# Side-chain replacements in a minibinder against a Bacteroidota DUF3299 protein

The binder covered a largely hydrophobic surface of a DUF3299 domain-containing protein from Bacteroidota, made mostly of loops, with a few strand residues and two phenylalanines on a helical segment.

Target sequence: MRKKIIILLIFCLAQNVVSQGFEAKNITWSDLKDVRFKKRLNIDVGMFFLYPTFGPKVTALDGQEIMIKGYTIPIDTEGTFVVSQYPMAMCFFCGKAGPESMMQLNFNKKQRFKTDEIHSFKGKFRLNPDNVNELNYILEEAILIN

Starting minibinder, 93 residues: GLHIKKQGSRIFVRISVRLGKGKDYKLSEENLPEVLKVAAEALEKMKKVIEEIRREFKKRGLKAVVKYQYVLIREEDGQVVVHVFAALKIVKQ

Predicted complex (target, then binder):
């Protein structure tokens, strides 16, 4: 009798957990334009950097599961990639795009991409207002969708 | 052209050379030696640019570390273009 009650409680808890779904919000690069940049001195490095002030649209996405599509660009050999609104030849080096057009991809497992492969990624969106060693937009626990 | 962009502690460098001087210039067996020569010259120029960046940050007590570099050769608007890219990171010495 008591064993049946325990099994029923465990089954109900498992059903509740399994029924909980995570739906990633599809976002566009236009959604990420709600940001302004100001030049400020970073005392630790002794240099000026652009620092963001995130607007309400972008702030509302912080911590949410999102999906975004763009050009995949490797930026080191240690598995750091960026998803970009523009291909490598057109975004960083032509002066037409700012920091809001790029998102750092943090994968749990090492990934291999050629420069400018177009992919969709899913993960937890994080804002970085002040760490100069990271980009301003970050996708944590990134997963390749297609 | 030479483009340098700093974002956070990272520096991105692009050197791009368009062949054909405004005329059609496609990749072919006949012109491949010229394309490869242009790529080698662009790589040597990239080396010099990286050395200059390293010297400039060394004056400030900082180290610029090359994190990634590659060459991309493609046809754009009827002309072969050679792109050389480098990503550097600024760190304390």
């Amino acid at each position: 009798m008591r064993k049946k009650i325990i099994i029923l409680l465990i089954f109900c808890l498992a059903q509740n957990v399994v029924s909980q779904g995570f739906e990633a919000k599809n976002i566009t690069w236009s959604d990420l334009k709600d940001v302004r940049f100001k030049k400020r001195l970073n005392i630790d490095v002794g240099m000026f950097f652009l620092y963001p002030t995130f607007g309400p649209k972008v702030t509302a996405l912080d911590g949410q599961e999102i999906m975004i599509k763009g050009y995949t660009i490797p930026i080191d050999t240690e598995g750091t990639f960026v998803v970009s609104q523009y291909p490598m030849a057109m975004c960083f080096f032509c002066g037409k795009a700012g920091p809001e057009s790029m998102m750092q991809l943090n994968f749990n497992k090492k990934q291999r991409f050629k420069t400018d492969e177009i992919h969709s990624f899913k993960g937890k969106f994080r804002l970085n207002p002040d760490n100069v060693n990271e980009l301003n937009y970050i996708l944590e626990e990134a997963i390749l969708i297609n | 052209g030479l483009h340098i962009k700093k974002q956070g502690s990272r520096i991105f460098v692009r050197i791009s050379v368009r062949l054909g001087k405004g005329k059609d210039y496609k990749l072919s067996e006949e012109n491949l030696p010229e394309v490869l020569k242009v790529a080698a010259e662009a790589l040597e120029k990239m080396k010099k640019v990286i050395e200059e960046i390293r010297r400039e940050f060394k004056k400030r007590g900082l180290k610029a570390v090359v994190k990634y570099q590659y060459v991309l050769i493609r046809e754009e608007d009827g002309q072969v273009v050679v792109h050389v890219f480098a990503a550097l990171k600024i760190v304390k010495q």

All structures and binding outcomes here were computed, and none was measured. Each mutant was built on and compared with the working design, the best sequence up to that point.

## Tyr68→Asp + Ala87→Ser

In the predictions, Tyr68→Asp + Ala87→Ser seemed to bind about as strongly as the starting design. On binder strand 3, aspartate kept the tyrosine's contacts with target Asp76 and Thr77 but lost Pro74 and Ile75. On strand 4, serine packed against target Ile75, which alanine had only grazed, and hydrogen-bonded to its backbone. Loss and gain may have cancelled, and neither replacement was kept.

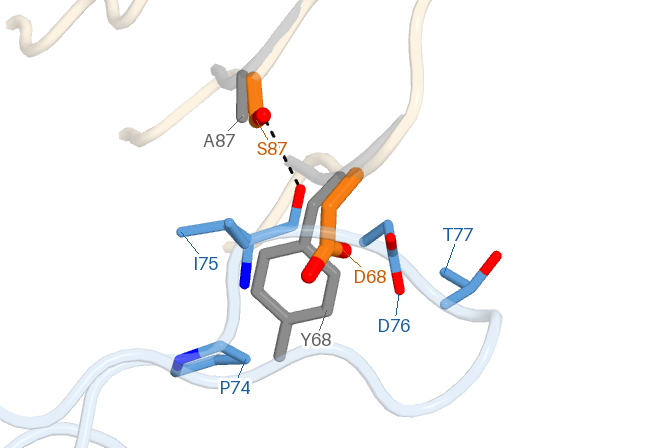
Tyr68→Asp + Ala87→Ser, with old side chains in gray, new ones in orange, and target Pro74, Ile75, Asp76 and Thr77 in blue. These views use one predicted model apiece and draw its polar contacts as dashes; the text counts only contacts that most of the models share.

## Tyr70→Glu

Binding of the Tyr70→Glu mutant was computed to be stronger than that of the working design. The strand 3 tyrosine had rested against target Met88 and Thr115, whereas glutamate hydrogen-bonded to Thr115. A polar partner probably suited that threonine better than a ring did. Glu70 was carried forward.

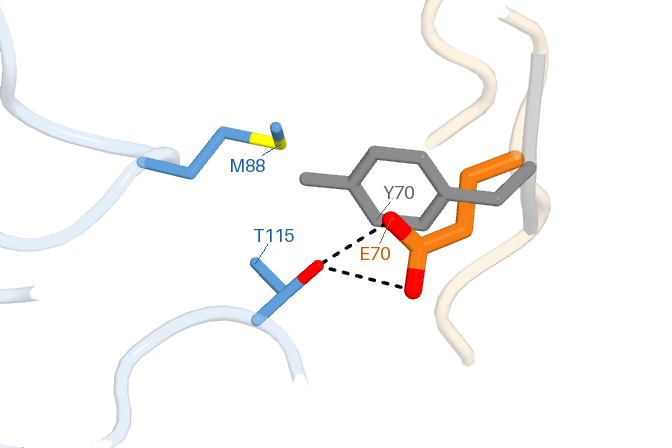
Tyr70→Glu beside target Met88 and Thr115.

## Ser9→Gln + Phe85→Met

Engineered into the working design, Ser9→Gln + Phe85→Met loosened predicted binding. In the binder's loop, glutamine kept the backbone pairing with target Val132 and reached Phe49, but lost serine's other hydrogen bonds to Val132 and Asn133. Methionine on strand 4 retained target Met88 and added Phe93. The lost bonds may have mattered, but neither replacement was tested alone, and both were dropped.

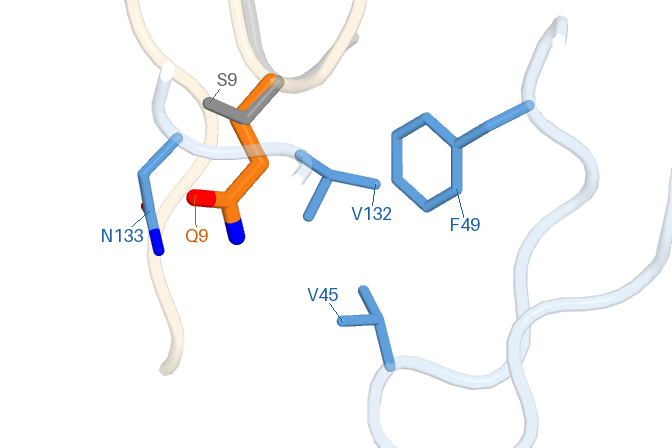
Ser9→Gln with target Phe49, Val132 and Asn133.

## Gly8→Ile

Gly8→Ile: a far worse binder by prediction. The loop glycine had only brushed target Phe49 and Val132, and the mutant could not be placed reliably on the target, so no new contacts explained the result. The turn between binder strands 1 and 2 may need glycine's small size or backbone freedom. Gly8 stayed.

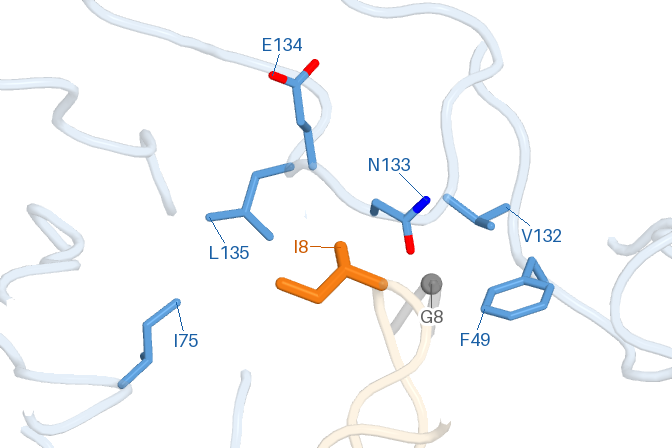
Gly8→Ile near target Phe49, Val132 and Asn133.

## Lys6→Gln + Arg10→Trp

As modelled, Lys6→Gln + Arg10→Trp appeared to bind more strongly than the working design. On strand 1, glutamine traded lysine's contacts with target Met47 and the Phe48 backbone for packing against Phe49. On strand 2, tryptophan stayed against target Ile75, giving up arginine's hydrogen bond there and its salt bridge to Asp76. Better nonpolar packing may have outweighed those losses, though the credit could not be divided. Both replacements were carried forward.

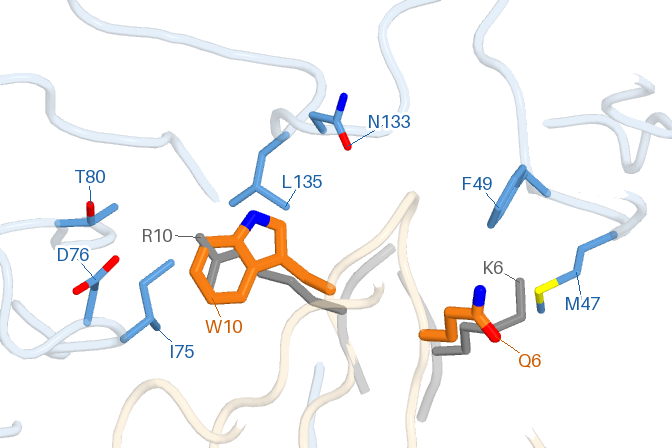
Lys6→Gln + Arg10→Trp with target Met47, Phe49, Ile75 and Asp76.

## Glu70→Trp

For Glu70→Trp, computed binding was weaker than for the working design. Tryptophan lost the hydrogen bond to target Thr115 and lay against Met88 and Thr115, much as the original tyrosine had. Both aromatics thus trailed glutamate, suggesting that the polar contact was worth more than bulk. Glu70 remained.

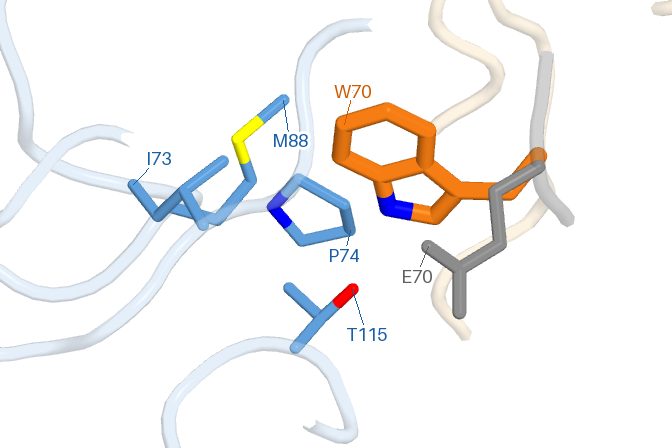
Glu70→Trp next to target Met88 and Thr115.

## Arg14→Glu

Introduced into the working design, Arg14→Glu preserved predicted binding. The strand 2 arginine had touched target Met88 and Ala89 and bonded to the Ala89 backbone, while glutamate touched Cys94 instead. Tolerance of a charge reversal suggested that arginine's contacts were replaceable. The working design was left as it was.

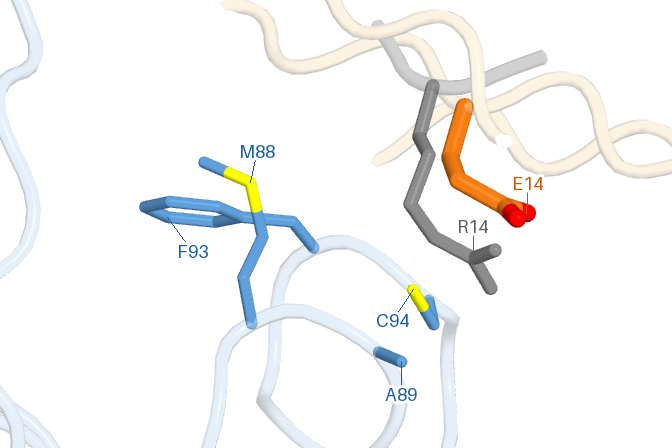
Arg14→Glu with target Met88, Ala89, Phe93 and Cys94.

## Phe12→Val

Phe12→Val: a worse binder in the model. From strand 2, phenylalanine had spanned target Ile75, Phe92 and Phe93, but valine reached only Phe93. Although hydrophobic, it was probably too short to fill this patch, and it was not adopted.

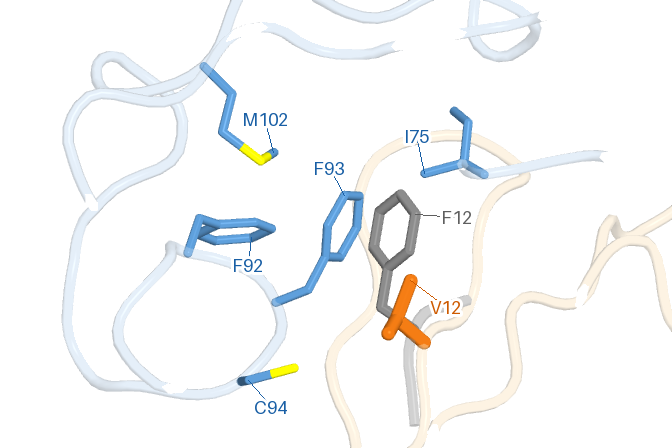
Phe12→Val among target Ile75, Phe92 and Phe93.

## Gln7→Phe

The Gln7→Phe mutant seemed, by prediction, to bind less strongly than the working design. The strand 1 glutamine had packed against target Phe92, Pro99 and Leu135 while hydrogen-bonding to Asn136 and the Leu50 backbone. Phenylalanine touched target Pro99, Met102 and Leu135 but made no hydrogen bond. Packing alone apparently did not repay the lost polar contacts, and the mutant was set aside.

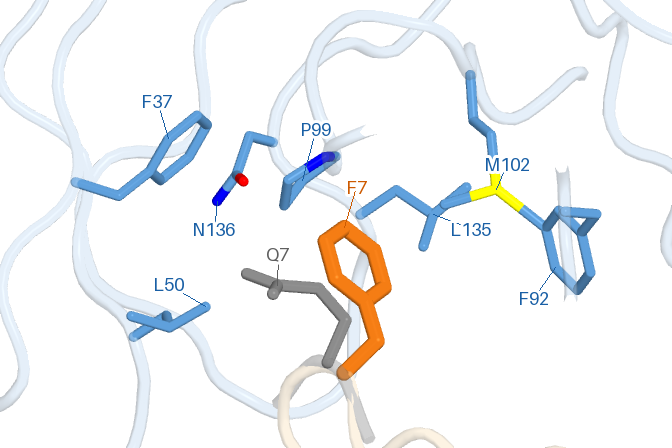
Gln7→Phe with target Leu50, Pro99, Met102, Leu135 and Asn136.

## Phe12→Tyr

Modelled binding of Phe12→Tyr was far weaker than that of the working design. Tyrosine kept target Phe93 but lost Ile75 and Phe92, and binder Gln7, Leu62 and Ala87 also lost contacts. A hydroxyl is costly to bury without a partner, and here it may have pushed the ring out of its nonpolar seat. Phe12 was retained.

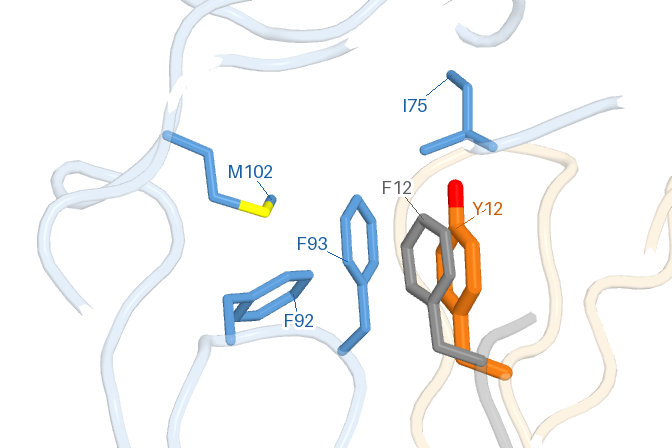
Phe12→Tyr with target Ile75, Phe92, Phe93 and Met102.

## Lys5→Gln

Built into the working design, Lys5→Gln left expected binding about the same. From strand 1, both side chains lay against target Phe92, Phe93 and Gly95, so the positive charge seemed dispensable. The replacement was not carried forward.

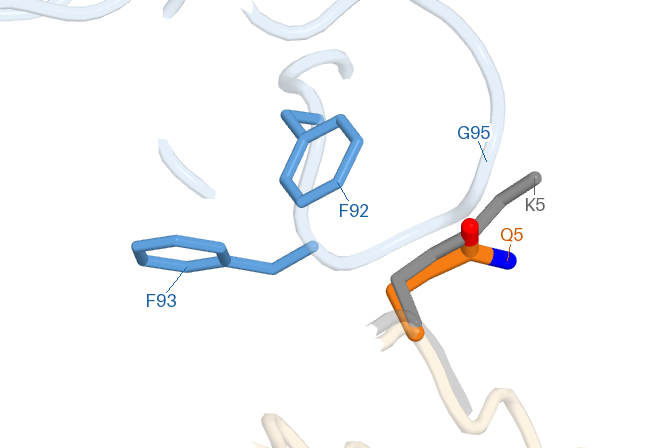
Lys5→Gln beside target Phe92, Phe93 and Gly95.

## Ser9→Asn

Ser9→Asn: essentially no change in predicted binding. Asparagine kept the loop's backbone pairing with target Val132 and its hydrogen bond to Asn133, and exchanged the other Val132 bond for packing. One small polar residue could apparently stand in for another. Ser9 stayed.

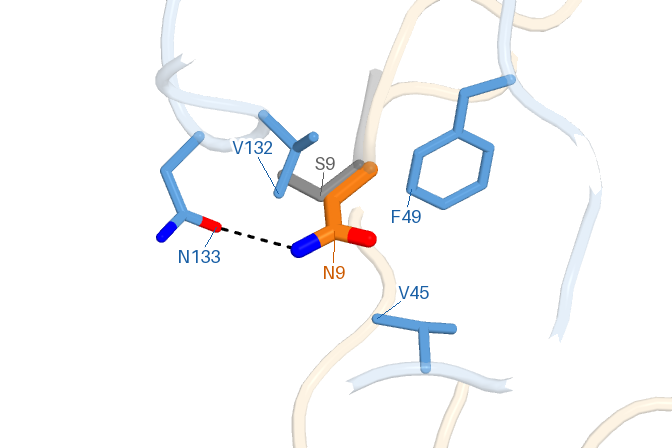
Ser9→Asn near target Phe49, Val132 and Asn133.

## Gln7→Phe + Arg14→His

In the model, Gln7→Phe + Arg14→His appeared to bind less strongly than the working design. Phenylalanine again lost the hydrogen bonds to target Leu50 and Asn136, and histidine touched target Cys94 in place of Met88 and Ala89. Since Gln7→Phe had been unfavorable alone, it could account for the decline without any harm from histidine. Neither was kept.

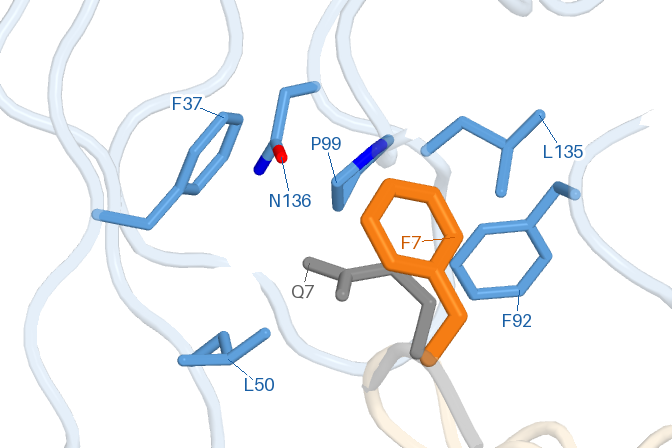
Gln7→Phe among target Leu50, Phe92, Pro99, Leu135 and Asn136.

## Trp10→His

The Trp10→His mutant was computed to bind about as strongly as the working design. Histidine left target Ile75, packed against Leu135 and hydrogen-bonded to the Asn133 backbone. The new contacts seemingly balanced the old one, and Trp10 remained.

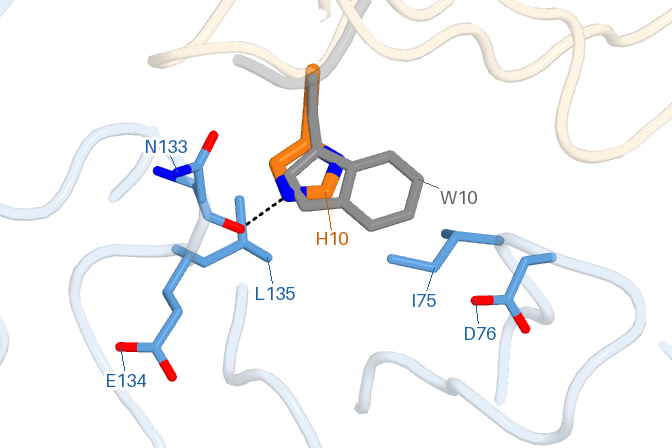
Trp10→His with target Ile75, Asn133 and Leu135.

## Gln7→Tyr

Engineered into the working design, Gln7→Tyr tightened predicted binding. Tyrosine gave up glutamine's bonds to target Leu50 and Asn136, but packed against Phe92, Gly98, Pro99 and Met102 and hydrogen-bonded to the Ala97 backbone. Because phenylalanine had fared worse here, the hydroxyl probably made the difference by giving the ring a polar anchor. Tyr7 was carried forward.

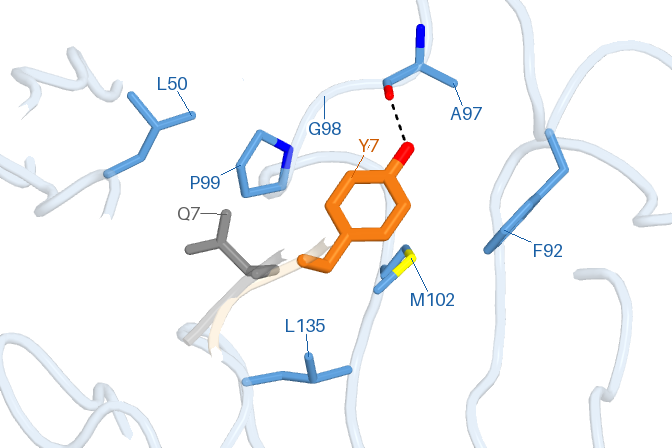
Gln7→Tyr with target Phe92, Ala97, Gly98, Pro99 and Met102.

## Phe12→Met + Arg14→Pro

Phe12→Met + Arg14→Pro: a worse binder by computation. Phenylalanine had by now contacted target Ile75, Met88, Phe92 and Phe93, of which methionine kept only Ile75. Proline touched target Phe92 but lost arginine's bonds to the backbone of Met88, Ala89 and Met90, and it may have distorted binder strand 2. Either replacement could have been responsible, and both were dropped.

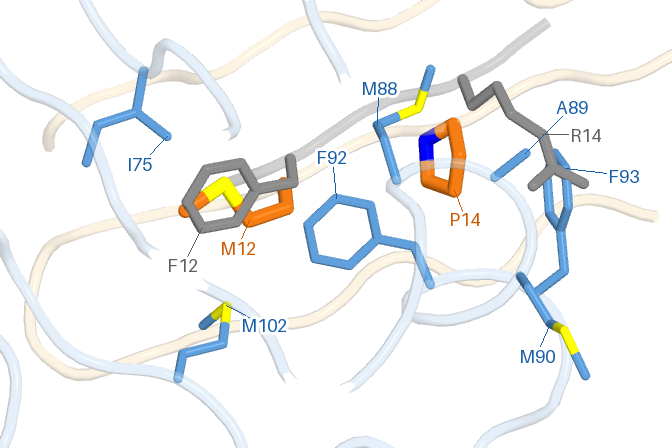
Phe12→Met + Arg14→Pro with target Ile75, Met88, Ala89, Met90, Phe92 and Phe93.

## Ser9→Val

Ser9→Val seemed, in the predictions, to bind less strongly than the working design. Valine kept the backbone pairing with target Val132 and packed against Val132 and Asn133, but lost serine's additional bond to the Val132 backbone. Taken with the asparagine and glutamine mutants, this suggested a preference for a small polar residue. Ser9 was retained.

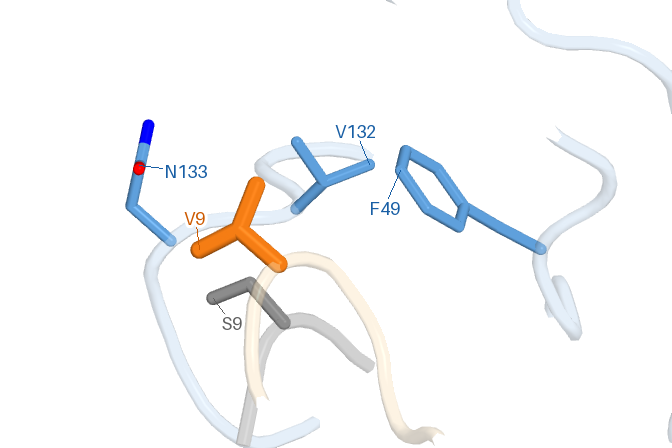
Ser9→Val beside target Phe49, Val132 and Asn133.

## Lys6→Gln + Gln7→Tyr + Arg10→Trp + Tyr70→Glu

The best design combined these four replacements. Its interface was modelled with confidence, and it was predicted to bind far better than the starting design.

Final sequence: GLHIKQYGSWIFVRISVRLGKGKDYKLSEENLPEVLKVAAEALEKMKKVIEEIRREFKKRGLKAVVKYQEVLIREEDGQVVVHVFAALKIVKQ

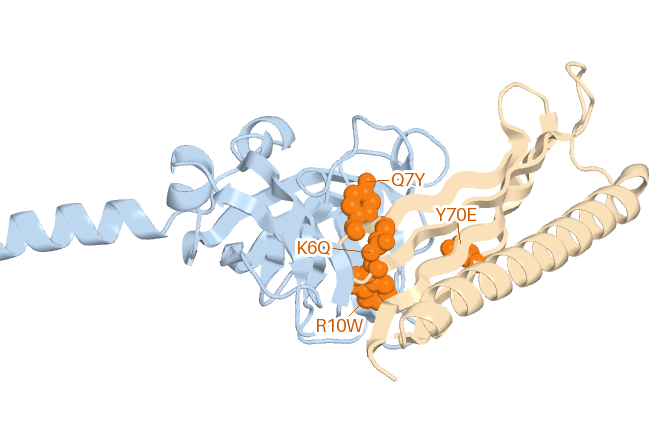
The whole final complex, with the target in pale blue, the binder in pale orange and side chains that differ from the start as orange spheres.

The predictions favored a binder that covered the target's Ile75, Phe92 and Phe93 patch with phenylalanine at position 12, supported by hydrogen bonds nearby. Binder position 7 did best with tyrosine, which both packed and bonded to the target backbone. The loop facing target Val132 favored glycine at 8 and serine or asparagine at 9, and position 70 favored glutamate opposite target Thr115. Binder Gln6 and Trp10 helped as a pair, while positions 5, 10 and 14 each tolerated a different side chain.

The replacements to avoid, by prediction, were valine and especially tyrosine at 12, isoleucine at 8, valine at 9, a ring without a hydrogen-bonding group at 7, and large aromatics at 70.